The target is a DUF3703 domain-containing protein from Bacteroidota.

Target sequence: MKFYTTLPKALSPNYKSELLKYKTEFDLGNLKSAWNHLEAAHILGQQYSYAHTFVHWKMLKFGFKIKSGKEIMGQIPRLIFGGAKSFVGKVPTGNPGGANVPPLKPFPINRNLQDIFAKAGVSKP

Starting minibinder sequence: SDEEELQEFMPAILDARRLLAEGSERAGNPGPKPSETLTPEEMRLLMRNIRRILEIGRRAMEAN

The two are predicted to dock like this:
């Protein structure tokens, strides 16, 4: 019952929009496009424990959909260590979240997401 | 539904995180490996939580 999105109100529409686009593309069978929207949602929610965990959960489920043992097993460490900043000591800002990248490697945030953060008036991860 | 899934999977995730945090705190300078920080009983409980997470995820996608 206490599992709510903890995003600032300024980011909530963009985060929810990416998740909605994910579901739409997923249901249409456009799995590559759906995945890209999950990556965007991951970056938007990365600093917020609940939102971050929820995206990784969707990535785990996506792994089952595409039957990728790599994605399934890669998401387990991300779920059990994710959202717990005290365990890692460093936030891997801009990380897209998928098992195809190192889980602790920071990545540049693309211009579109940078603009969303700037327009929302919040710190980038 | 997403709400039902959250209520089902979050307890296992949170318990797994608790076990890892307790092991890390005991070690004082934690390594990246659970096997270096957890007792055998804690490892068993961690693996139980991981199995639960996997089962819930598998069932959620089989229902589609």
């Amino acid at each position: 019952m206490k599992f709510y999105t903890t995003l600032p109100k300024a980011l909530s529409p963009n985060y929810k929009s990416e998740l909605l686009k994910y579901k739409t593309e997923f249901d249409l069978g456009n799995l590559k496009s759906a995945w890209n929207h999950l990556e965007a949602a991951h970056i938007l929610g990365q600093q917020y424990s609940y939102a971050h965990t929820f995206v990784h959960w969707k990535m785990l489920k996506f792994g089952f959909k595409i039957k990728s043992g790599k994605e399934i097993m890669g998401q387990i460490p991300r779920l059990i260590f994710g959202g717990a900043k005290s365990f890692v000591g460093k936030v891997p800002t801009g990380n897209p979240g998928g098992a195809n990248v190192p889980p602790l490697k920071p990545f540049p945030i693309n211009r579109n997401l940078q603009d969303i953060f700037a327009k929302a008036g919040v710190s980038k991860p | 539904s997403d709400e039902e899934e959250l209520q089902e999977f979050m307890p296992a995730i949170l318990d797994a995180r608790r076990l890892l945090a307790e092991g890390s705190e005991r070690a004082g300078n934690p390594g990246p490996k659970p096997s270096e920080t957890l007792t055998p009983e804690e490892m068993r409980l961690l693996m139980r939580n991981i199995r639960r997470i996997l089962e819930i995820g598998r069932r959620a996608m089989e229902a589609n």

Every structure and binding outcome described here is a computational prediction, not a measurement.

The first variant carries the binder substitution L54N and scores below the starting design, which remains the parent. From helix 2, L54 rests against target F64 and I76, whereas asparagine reaches only F64. A polar amide is probably a poor replacement for leucine between these hydrophobic side chains.

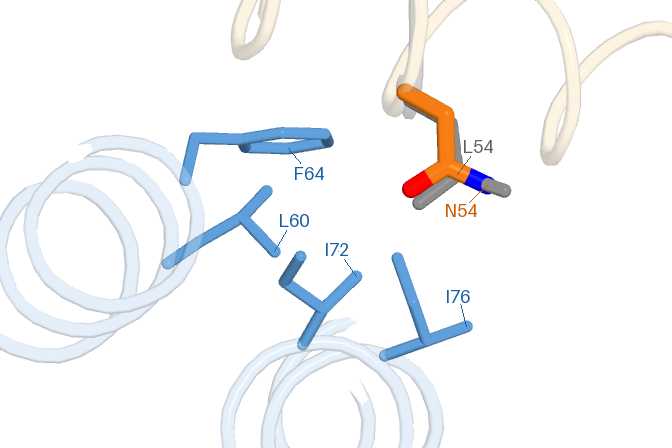
L54N beside target L60, F64, I72 and I76, with the old side chain in gray, the new one in orange and target residues in blue. Only one of the repeated predictions is pictured each time, with dashes for its possible hydrogen bonds; some don't hold up in repeat predictions, and the text doesn't count them.

With M61A, near the end of helix 2, predicted affinity rises, and this variant becomes the parent. Methionine touches target F26, K61, F64 and K65. Alanine keeps only F64, but the neighboring binder residue A60 now meets target K61. The shorter side chain may let the helix settle more comfortably against the target, despite the contacts it gives up.

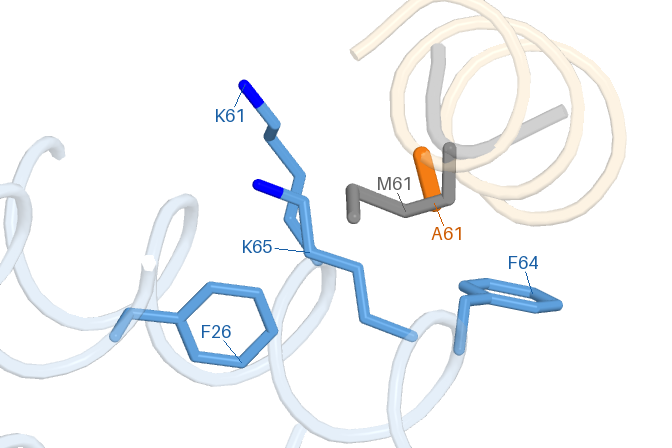
M61A with target F26, K61, F64 and K65.

L20I, in helix 1, scores about level with the parent and is not retained. Both isomers lie against target I80 and F81, and an added contact between binder P34 and F81 brings no evident benefit. This hydrophobic patch appears to accept either branching pattern.

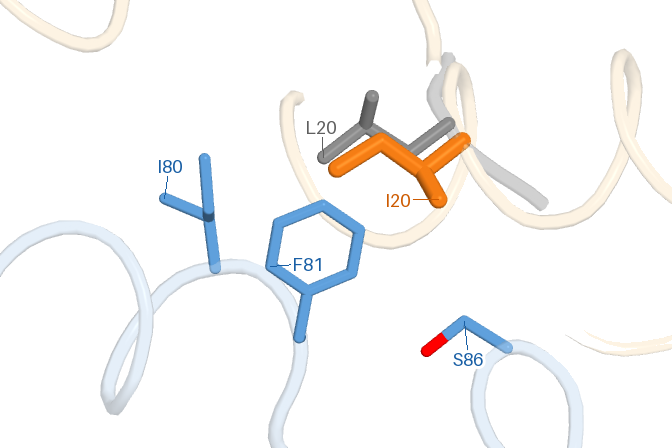
L20I near target I80, F81 and S86.

Predicted affinity falls sharply with F9R, also in helix 1, and the parent stands. The phenylalanine ring leans on target W57, while the arginine variant cannot be placed reliably. A charge may be costly beside the largely nonpolar indole ring, but there are no dependable new contacts to support that reading.

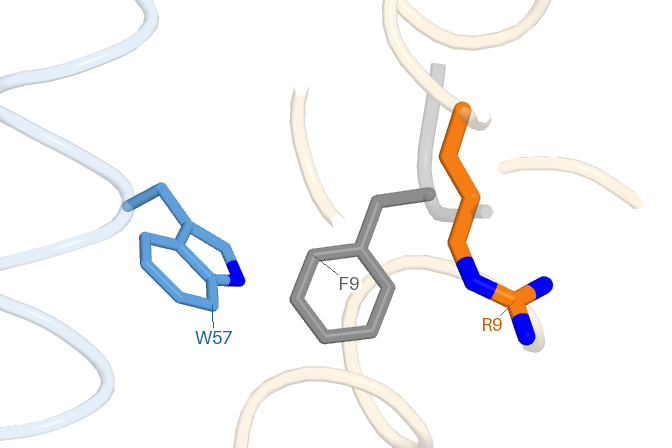
F9R alongside target W57.

The helix 1 substitution E3F leaves predicted affinity essentially unchanged and is set aside. Glutamate and phenylalanine alike only graze target Y50, so the added ring apparently finds little surface to bury itself against.

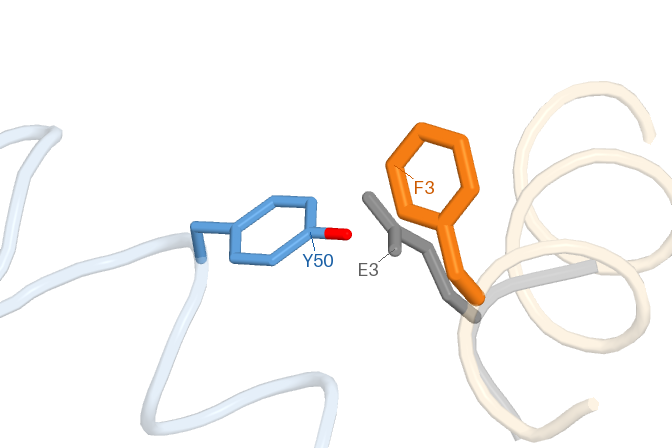
E3F with target Y50.

I53M, in helix 2, scores on a par with the parent, which is kept. Isoleucine lies at the very edge of contact with target W57, L60, I76, L79 and I80. The longer, more flexible methionine settles onto I76, L79 and I80, and binder F9 gains target L60 and L79. The contacts do not explain why this fuller packing brings no advantage.

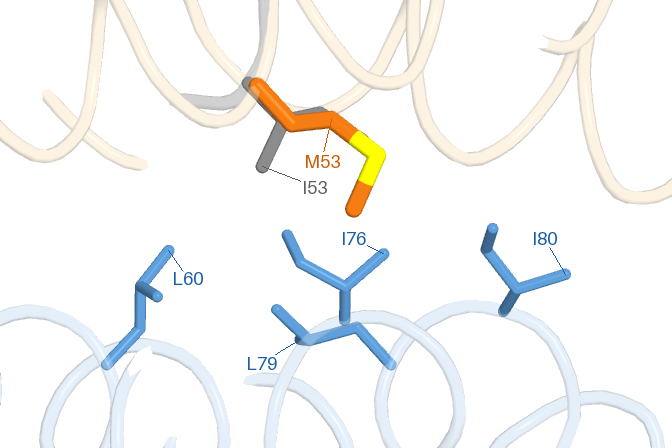
I53M among target L60, I76, L79 and I80.

A variant combining T37Y in the loop with G57A in helix 2 scores above the parent and replaces it. T37 has no persistent target contact, and tyrosine only brushes target F81. Where G57 scarcely reaches target W57 and F64, alanine sits against W57, L60 and F64. Binder F9 also gains target F54, and binder M10 gains target Y50. Alanine's methyl group could fill a small hydrophobic space and stabilize the helix, but this comparison cannot assign the gain to either substitution.

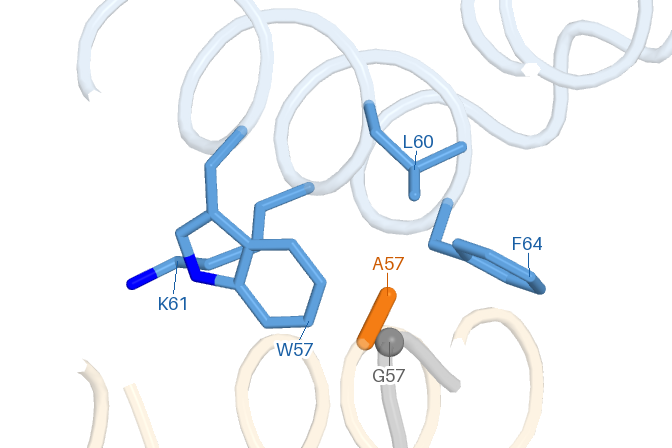
G57A with target W57, L60, K61 and F64.

When R17W and E25Y are made together in helix 1, predicted affinity falls, and neither is kept. R17 hydrogen-bonds to target T53 and the L79 backbone while lying against I80 and G82. Tryptophan instead bonds to the I80 backbone and contacts I80 and G83. Y25 gives up the glutamate's salt bridge to target K85 and finds no lasting partner. Binder L54 gains target L60, but binder M10 and I13 lose target T53, and binder A16 loses target I80. The bulky indole may displace helix 1, although the two substitutions are not separated here.

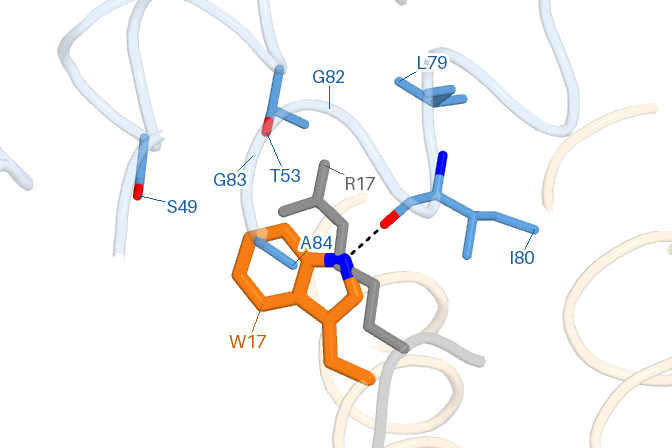
R17W among target S49, T53, L79, I80, G82, G83 and A84.

E25D alone makes no appreciable difference to predicted affinity, so the parent keeps its glutamate. The shorter aspartate loses the salt bridge to target K85, which therefore seems dispensable. This points toward R17W as the cause of the preceding fall, without excluding a penalty from tyrosine itself.

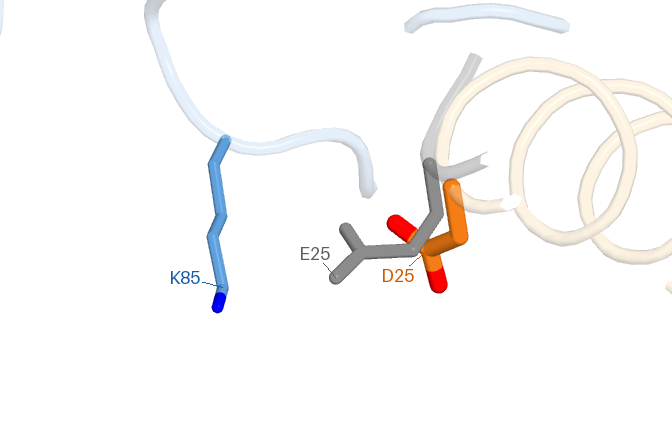
E25D and target K85.

The A16N variant scores much like the parent and is not carried forward. Either side chain contacts target I80 from helix 1, suggesting that this position has room for a somewhat larger, polar residue but gains nothing from it.

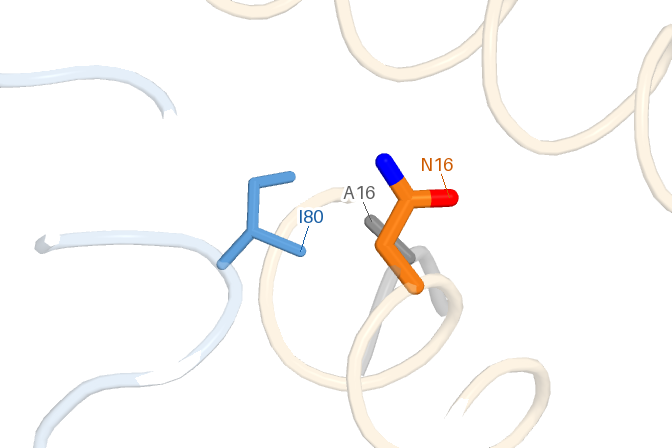
A16N next to target I80.

Pairing E5L in helix 1 with A61Q in helix 2 gives a variant that scores far below the parent and is dropped. E5 forms a hydrogen bond with target W57 and a salt bridge with target K61; leucine can form neither and simply rests on W57. Binder A61, which touches target K65 in this parent, becomes a glutamine touching both F64 and K65. Binder D2 picks up a salt bridge to target K61, but binder F9, M10 and I13 lose target F54, Y50 and T53, respectively. Lost polar anchoring, renewed bulk at position 61, or both could be responsible.

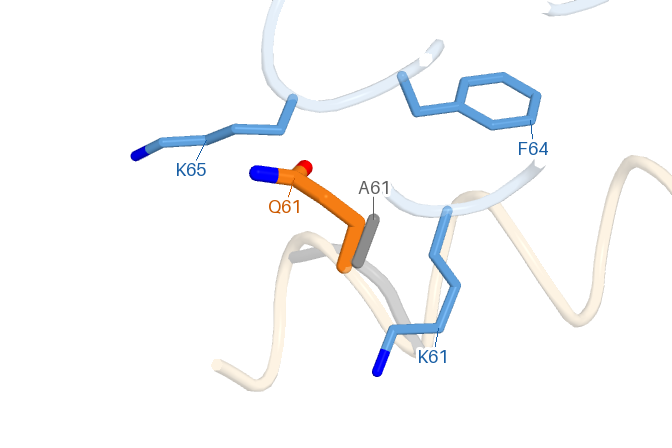
A61Q with target K61, F64 and K65.

Predicted affinity holds roughly steady with R17K, and arginine stays in the parent. Lysine preserves the hydrogen bond to the target L79 backbone and the contact with I80, while losing the bond to T53 and the contact with G82. A long, flexible, positively charged donor that reaches the backbone may be sufficient here.

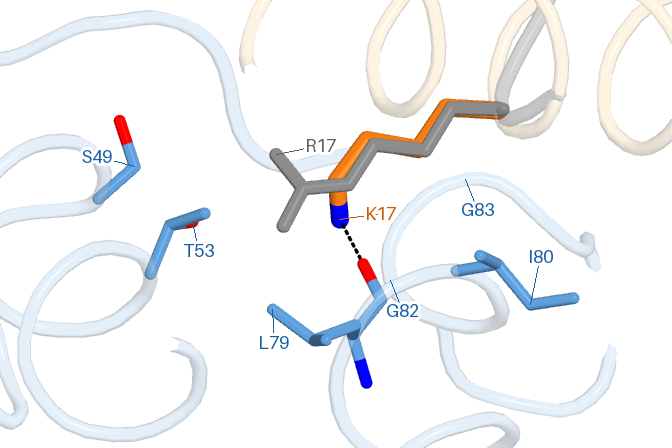
R17K among target S49, T53, L79, I80, G82 and G83.

L6H, in helix 1, scores about the same as the parent and is not adopted. Histidine keeps leucine's contact with target F54 and adds both packing and a hydrogen bond with target Y50, while binder M10 loses its own contact with Y50. These changes may offset one another.

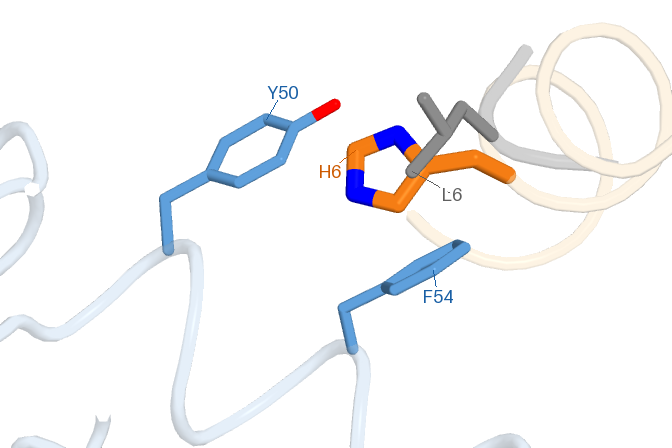
L6H beside target Y50 and F54.

With F9A, predicted affinity rises, making this variant the new parent. Phenylalanine contacts target F54 and W57, and alanine retains only W57. Nearby, binder D2 gains a salt bridge to target K61, and binder E3 and E5 come to rest on target F54 and W57, respectively, although binder I13 loses target T53 and L79. Removing the ring plausibly lets the beginning of helix 1 approach more closely. A preference for a small, nonpolar residue would also fit the sharp fall with arginine.

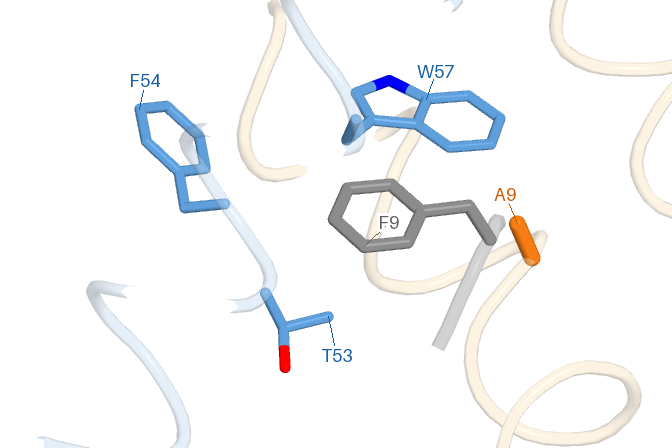
F9A with target T53, F54 and W57.

The reversion A57G scores roughly even with the parent, which retains alanine. Packing against target W57, L60 and F64 dwindles to marginal contact with these residues and K61, while binder I13 regains target L79 and binder R17 regains target G82. The methyl group thus seems unnecessary once A9 is present, which cautions against crediting G57A alone for the earlier joint gain.

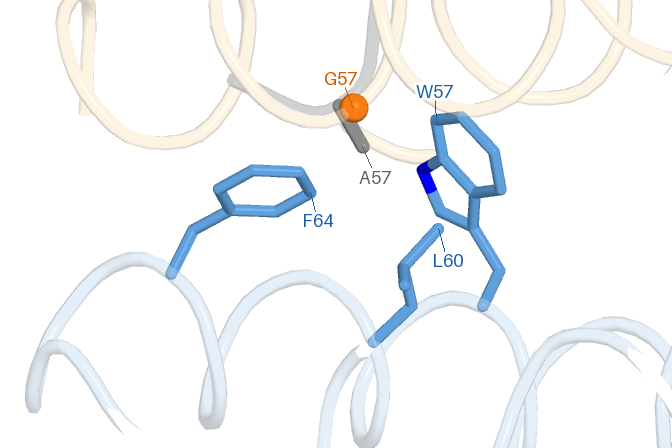
A57G near target W57, L60 and F64.

Together, D2H and E3N at the beginning of helix 1 leave predicted affinity about where it was, and neither is retained. D2 contacts target F54 and forms salt bridges with target K58 and K61, whereas histidine merely skims F54. N3 keeps the glutamate's contact with F54 and adds a hydrogen bond to target Y50, while binder L6 loses target T53. The new bond may compensate for the losses, or these salt bridges near the chain end may contribute little.

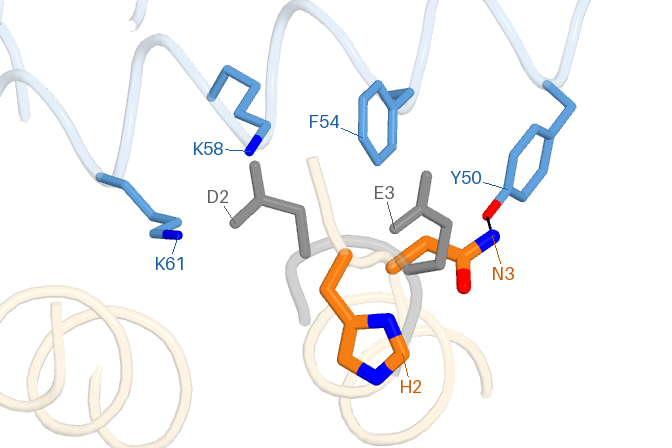
D2H and E3N with target Y50, F54, K58 and K61.

The best design overall carries F9A, T37Y, G57A and A61 in place of the original methionine (M61A). It scores far above the starting design, and its interface is predicted with confidence.

Final sequence: SDEEELQEAMPAILDARRLLAEGSERAGNPGPKPSEYLTPEEMRLLMRNIRRILEIARRAAEAN

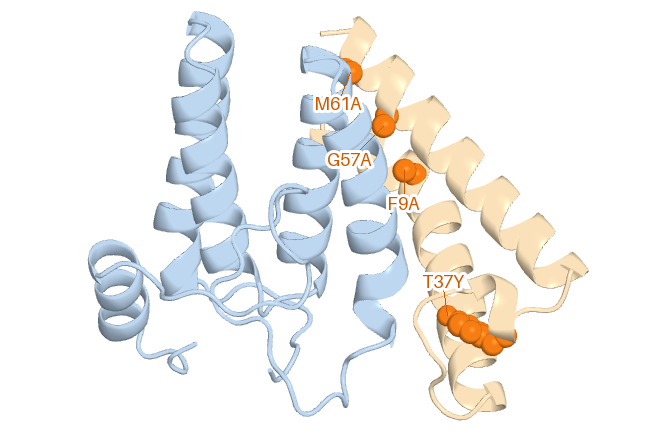
The whole final complex, with the target in pale blue, the binder in pale orange and side chains that differ from the start as orange spheres.

Against this target, the predictions favor two helices that cover a largely hydrophobic surface, with small side chains at selected positions. Alanine is preferred at binder position 9, facing target W57, and at position 61, facing target F64. Binder A57 and Y37 are favored as a pair, though their separate contributions are unresolved. Larger aliphatic residues suit other sites: leucine at binder position 54 against target F64 and I76, and leucine or isoleucine at position 20 against target I80 and F81. Binder L6 and M10 cover target Y50 and T53, and binder I50 and I56 extend the packing along helix 2, although of these only L6 is varied.

Among polar contacts, the predictions favor arginine or lysine at binder position 17, bonded to the target L79 backbone, and, less certainly, glutamate at position 5, engaging target W57 and K61. Binder positions 2, 3, 6, 16 and 53 tolerate the substitutions tried, and position 25 accepts aspartate. The changes to avoid, on these predictions, are arginine at position 9, asparagine at position 54, and the combinations R17W with E25Y and E5L with A61Q.